Side-chain edits to an antibody Fv against a TrfB repressor domain protein

The target is a bacterial protein containing a TrfB transcriptional repressor domain. The site combines several helices with two loop regions, one of them positively charged.

Target sequence: MTAEQFRLLRLQDTRIKPLNQWALHEIFVKGRSQRELAEELGINRSAMSQLVRKAWQRYLELPGNDTRLTTVTITIPAKYERALHAWVQDAHRLSNHPDQDKMT

Starting antibody Fv: VH: EVQLVQSGAEVKKPGESLKISCKGSGYTKIVYFIGWVRQMPGKGLEWMGIILPGYDVIRYSPSFQGQVTISADKSITTAYLQWSSLKASDTAMYYCARLDNSRDPSERQLWGQGTLVTVSS VL: DIVMTQTPLSSPVTLGQPASISCRSSQSLLDILGKIELSWLQQRPGQPPRLLIYEASNRGSGVPDRFSGSGAGTDFTLKISRVEAEDVGVYYCMQDLFFPFTFGGGTKVEIK

The two are predicted to dock like this:
């Protein structure tokens, strides 16, 4: 996650304490480990993991980050079928976070 | 024991500068907010701002933005509250407080002893 | 800014009798982890504030069990089961969920 993407979460408008907002920045933007930050903050690892998961869910709910799938039925000229399949494959690939790829 | 120790009382004239300090000791964690709280004579408590020592993260309450400077030294043990030009209305008791998310009640929230600042002609 | 409203402003109490202090926030203080980010502070005459209660109901270090906190959402209560002479002072509720952090106006407890 870039610093700009993190800023767009608008965590200052959320029910996340300011110190936990800082910890999320260290994790999502600076790539620091949850274990290290949990120790530095004096909170248990399960609380840190829950914080990260809930903040990540908020990221996925922002415009352009929505990973919800929908099924549509459309009729198109047959000459565009490959282009449509390629676009659908690209859309699925772009919707996945790199660290959540099941094949890694 | 974990403590916050503030610099001593100050008597100043309007227009003078001042920098007061808050030093932590006995602390076992390195990530916490230090905040400054004003208590005007006979009044309640009001947050002025917070700093995350060791990082460039400083936030001011809106009514104090541009009125004071909050800083910390690189050792992360000492935070400062600073005025470039004192006013008589700055006469108050100033407390520092340390806030973290610790599950240890003895380190969760700590207060300094206060620094009385008197600004008079 | 979150407004914290305390009642009463003054609570004269007979030694050994209970005291009850109310605090209301303008928004829920329940954070994303399910923690209620409300503290109660005691300020004895001439002394700095001292943490009594954190997360609405947990006693701070060295705080006697005659102090108890309760509440959820926006309505919170501090109770002193038997007021002692050393409990004289001003009590504040404080929220640290939303910046700027804010205090209630304070409640003075005194012996009548």

HC and LC mark the binder's heavy and light chains, and residues without either label belong to the target. Numbering runs sequentially along each chain. All structures and outcomes here are computed, and none is measured in a laboratory.

In the starting design, the light chain meets the loop carrying R15, I16 and K17, along with the helical residues Q50, L51 and K54. The heavy chain covers the helix from P18 to W22 and reaches E40, L41 and G42. Each variant is made from the running best and compared with it.

The predicted affinity of HC R103L, set against the starting design, comes out about even. The arginine, in CDR-H3, forms a backbone-to-backbone hydrogen bond with G42. Leucine instead rests against I43 and A47, while HC N101 loses its hydrogen bond to K17 and HC R108 no longer lies near that lysine. The gains and losses may roughly cancel. The edit is not kept.

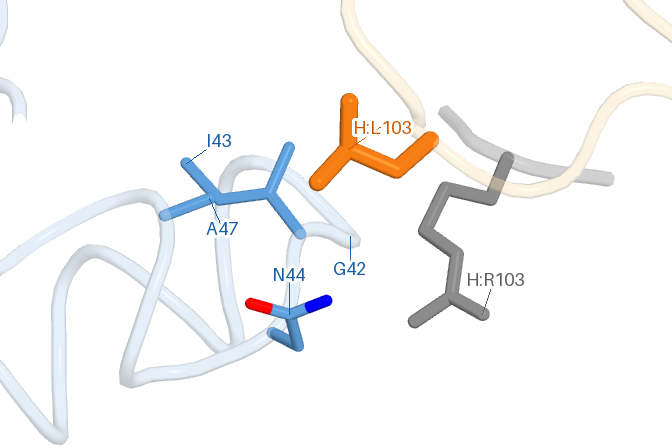
HC R103L near G42, I43, N44 and A47, with the old side chain in gray, the new one in orange and target residues in blue. These views use one predicted model apiece and draw its polar contacts as dashes; the discussion ignores those that don't recur across predictions.

For LC E37D, predicted affinity is improved. Both acids at this CDR-L1 position lie against K17 and form a salt bridge with it, and HC R103 gains contact with N44. Aspartate is one methylene shorter and may hold the charge in place with less flexibility. This variant becomes the running best.

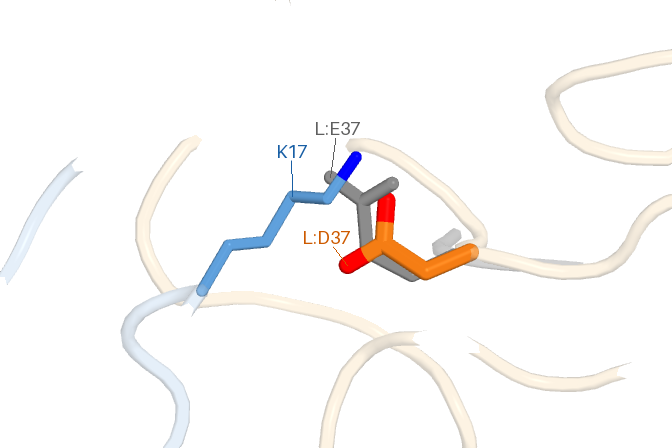
LC E37D beside K17.

When LC F98L is introduced, modelled binding is weakened. The CDR-L3 phenylalanine lies against R15, whereas leucine contacts T14 instead. An aromatic face is a good partner for arginine, and losing that pairing probably explains the cost. Phenylalanine stays.

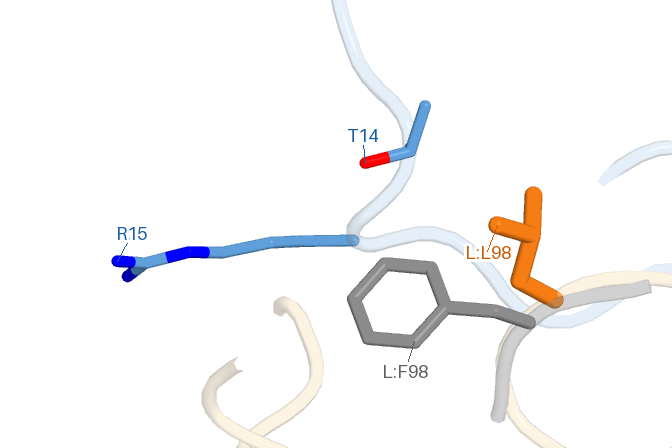
LC F98L with T14 and R15.

Following HC R103E, predicted binding is essentially unaltered. Glutamate preserves the backbone-to-backbone bond with G42, touches I43 and hydrogen-bonds to N44, against which arginine had rested. Since both leucine and a reversed charge are tolerated, positive charge seems unnecessary here. The running best is unchanged.

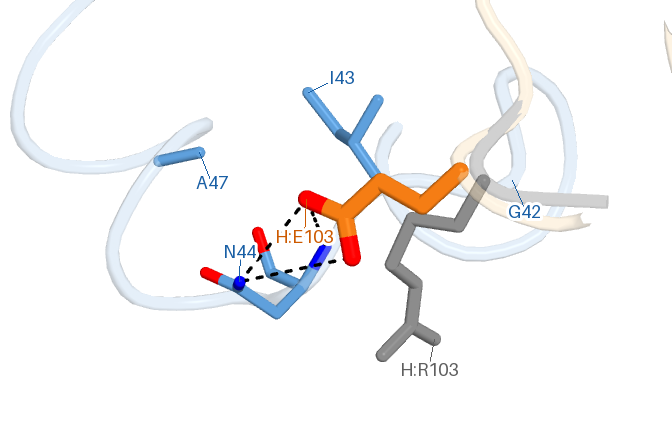
HC R103E among G42, I43, N44 and A47.

According to the prediction, LC D31E decreases binding. The CDR-L1 aspartate only grazes R15 and K17, and glutamate similarly grazes R15 and N20. HC N101 also loses contact with L19. The longer acid may disturb its surroundings, though such faint contacts leave the cause uncertain. The edit is dropped.

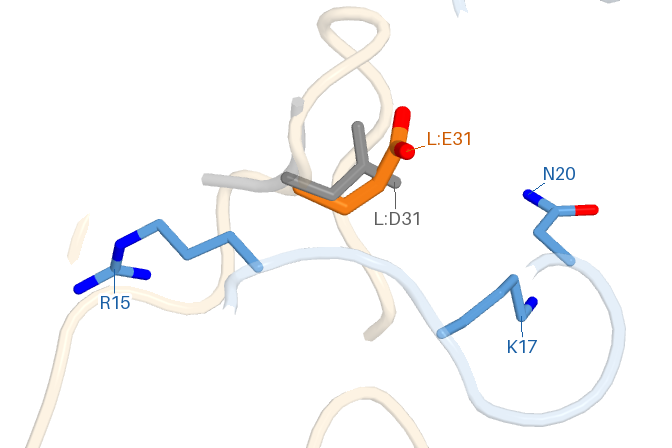
LC D31E near R15, K17 and N20.

The predicted affinity of HC R108W comes out far behind. This CDR-H3 arginine sits near the like charge of K17, while tryptophan finds no stable partner on the target. The interface also shifts: HC Y55 gains a hydrogen bond to E40, HC V57 meets W22 and HC L99 meets L19, but HC V31 leaves W22, HC F33 leaves P18 and HC N101 loses its bond to K17. The bulky ring probably disrupts the fit, outweighing any relief from repulsion. Arginine stays.

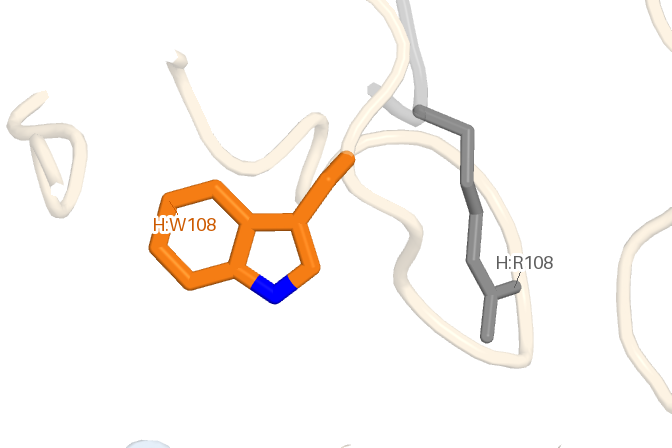
HC R108W, with the old binder laid onto the new pose and no target residue close enough to draw.

For LC L29W, expected affinity is about the same. Leucine and tryptophan both merely brush R15 from CDR-L1, although neighboring LC S28 gains a hydrogen bond to it. This side chain appears peripheral to the interface, and the edit is not carried forward.

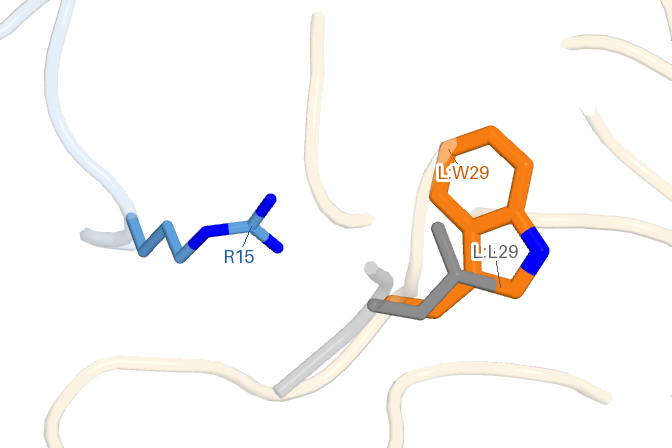
LC L29W near R15.

When HC V31N enters the running best, computed binding is weakened. Both residues contact W22 and E40 from CDR-H1, but asparagine replaces valine's backbone-to-backbone bond with a different hydrogen bond to E40. LC I32 gains contact with R15, while HC I30 loses L41, HC N101 loses L19 and HC R103 loses its backbone pairing with G42. The small nonpolar valine may seat the heavy chain better, and it is retained.

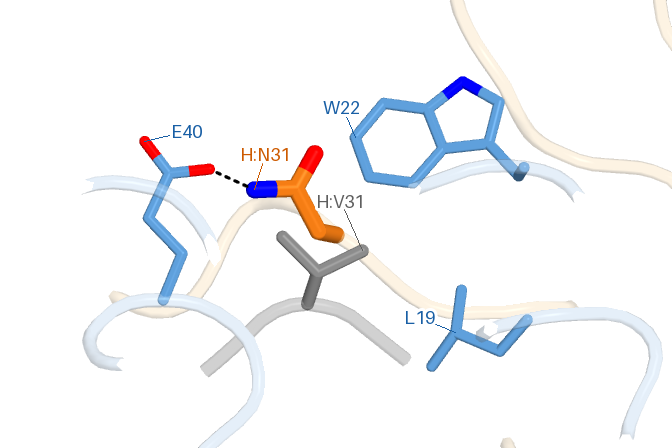
HC V31N with L19, W22 and E40.

Following LC D96S, predicted binding is reduced. The CDR-L3 aspartate forms a salt bridge with K17, whereas neutral serine scarcely reaches K17 or P18. Also lost are the close fit of LC D37 against K17, the contact of HC N101 with L19 and the backbone pairing of HC R103 with G42. The salt bridge likely helps position the surrounding loops. Aspartate stays.

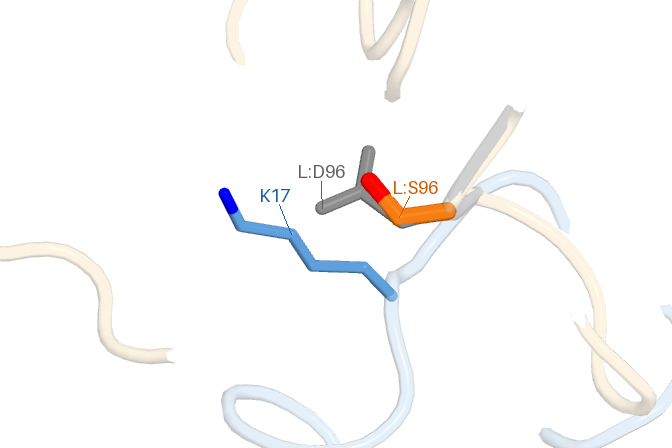
LC D96S beside K17.

In the modelled complex, LC I32V increases binding. This CDR-L1 residue keeps its backbone bond with R15 and its contacts with I16 and K54, and now also nestles against R15. Valine has the same beta branching with one carbon fewer, which may let the loops settle closer together. The edit joins LC E37D in the running best.

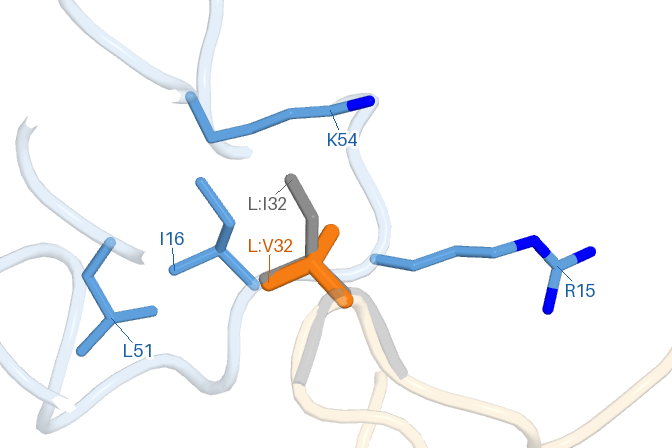
LC I32V among R15, I16, L51 and K54.

The predicted affinity of LC D37W falls far behind the running best. Aspartate lies against K17 and pairs with its charge. The tryptophan variant cannot be placed reliably on the target, so its contacts are unknown. Removing the acid and crowding the lysine are plausible causes, and the edit is discarded.

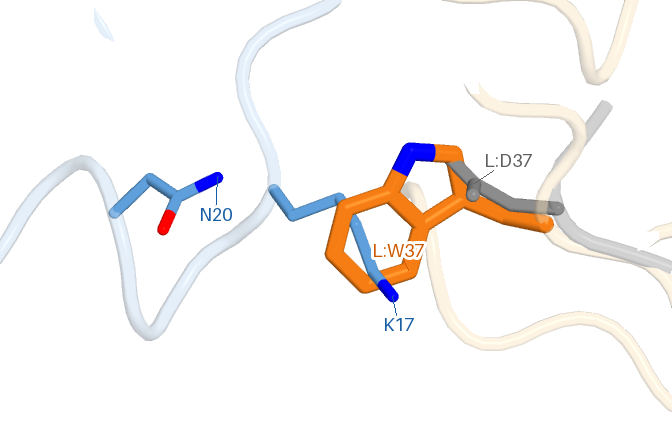
LC D37W near K17 and N20, with the variant laid onto the earlier design's pose.

For LC L97Y, predicted affinity is severely compromised. The CDR-L3 leucine fits against R15 and K17, but with tyrosine no dependable binding arrangement emerges. The larger, rigid ring may not fit against this target loop. Leucine stays.

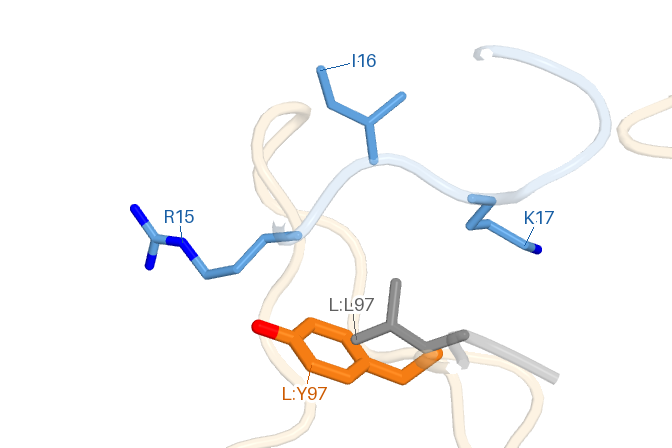
LC L97Y with R15, I16 and K17.

When HC Y55F is introduced, modelled binding is left essentially unchanged. Either ring rests on W22 from CDR-H2, suggesting that the aromatic contact matters more than the hydroxyl. The running best keeps tyrosine.

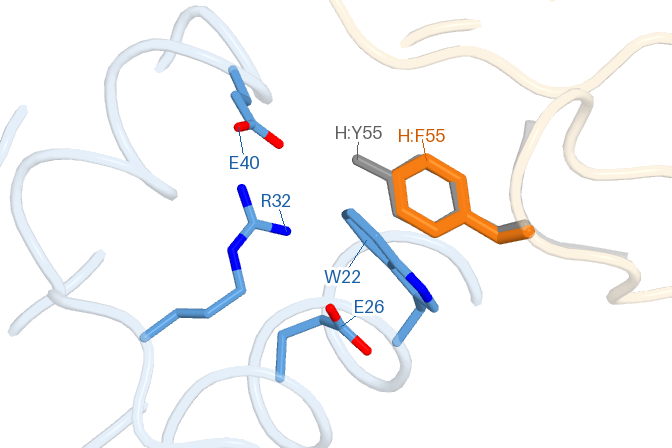
HC Y55F among W22, E26, R32 and E40.

Following HC D100S, predicted binding is enhanced. Both residues at this CDR-H3 position make only glancing contact with L19. Elsewhere, HC L52 gains contact with L19 and LC Q27 gains a hydrogen bond to R15. The benefit is probably indirect, with a smaller, neutral residue letting the binder settle differently. The edit is carried forward.

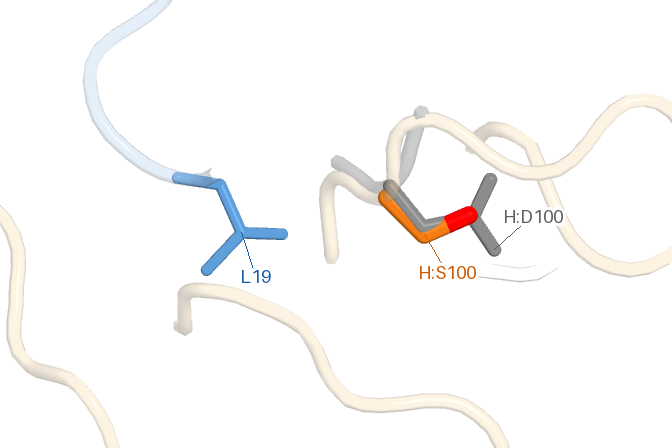
HC D100S near L19.

According to the prediction, HC N101Y decreases binding. The CDR-H3 asparagine hydrogen-bonds to K17 and N20 while touching K17 and L19. Tyrosine lies against K17, L19 and N20 but trades those bonds for one to the L19 backbone. New contacts of HC V31 with L19 and HC R103 with I43 do not make up the difference. The compact amide seems better suited to these polar partners, and it stays.

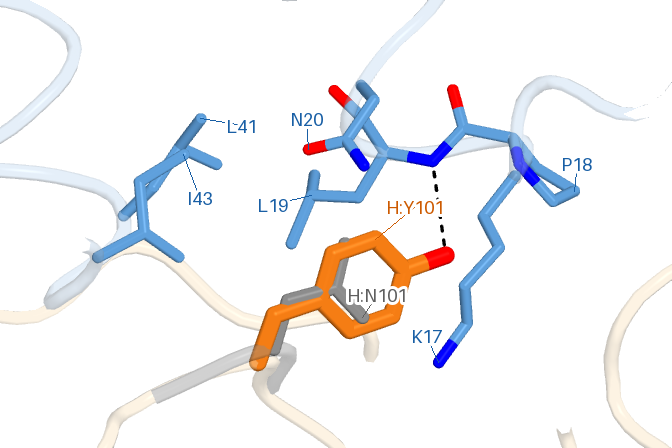
HC N101Y with K17, P18, L19, N20, L41 and I43.

The overall best design combines LC E37D + LC I32V + HC D100S. It is predicted to bind far better than the starting design, and its interface is modelled with confidence.

Final sequence: VH: EVQLVQSGAEVKKPGESLKISCKGSGYTKIVYFIGWVRQMPGKGLEWMGIILPGYDVIRYSPSFQGQVTISADKSITTAYLQWSSLKASDTAMYYCARLSNSRDPSERQLWGQGTLVTVSS VL: DIVMTQTPLSSPVTLGQPASISCRSSQSLLDVLGKIDLSWLQQRPGQPPRLLIYEASNRGSGVPDRFSGSGAGTDFTLKISRVEAEDVGVYYCMQDLFFPFTFGGGTKVEIK

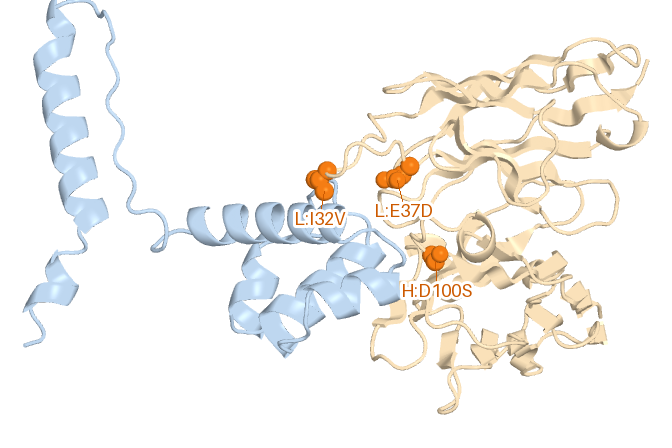
The whole final complex, with the target in pale blue, the binder in pale orange and side chains that differ from the start as orange spheres.

For this target, the predictions favor a binder that surrounds K17 with short polar side chains: aspartates at LC 37 and LC 96, and asparagine at HC 101, which also reaches N20. Along R15 to K17, they favor valine at LC 32, leucine at LC 97 and an aromatic ring at LC 98. Against W22, they favor a small nonpolar residue at HC 31 and accept either tyrosine or phenylalanine at HC 55. Near L19, serine is preferred to aspartate at HC 100.

HC 103 and LC 29 tolerate the replacements tried. The predictions argue against lengthening the acid at LC 31, removing either acid that pairs with K17, or placing tyrosine at HC 101. They argue most strongly against bulky aromatic residues at LC 37, LC 97 and HC 108, all of which lie near K17.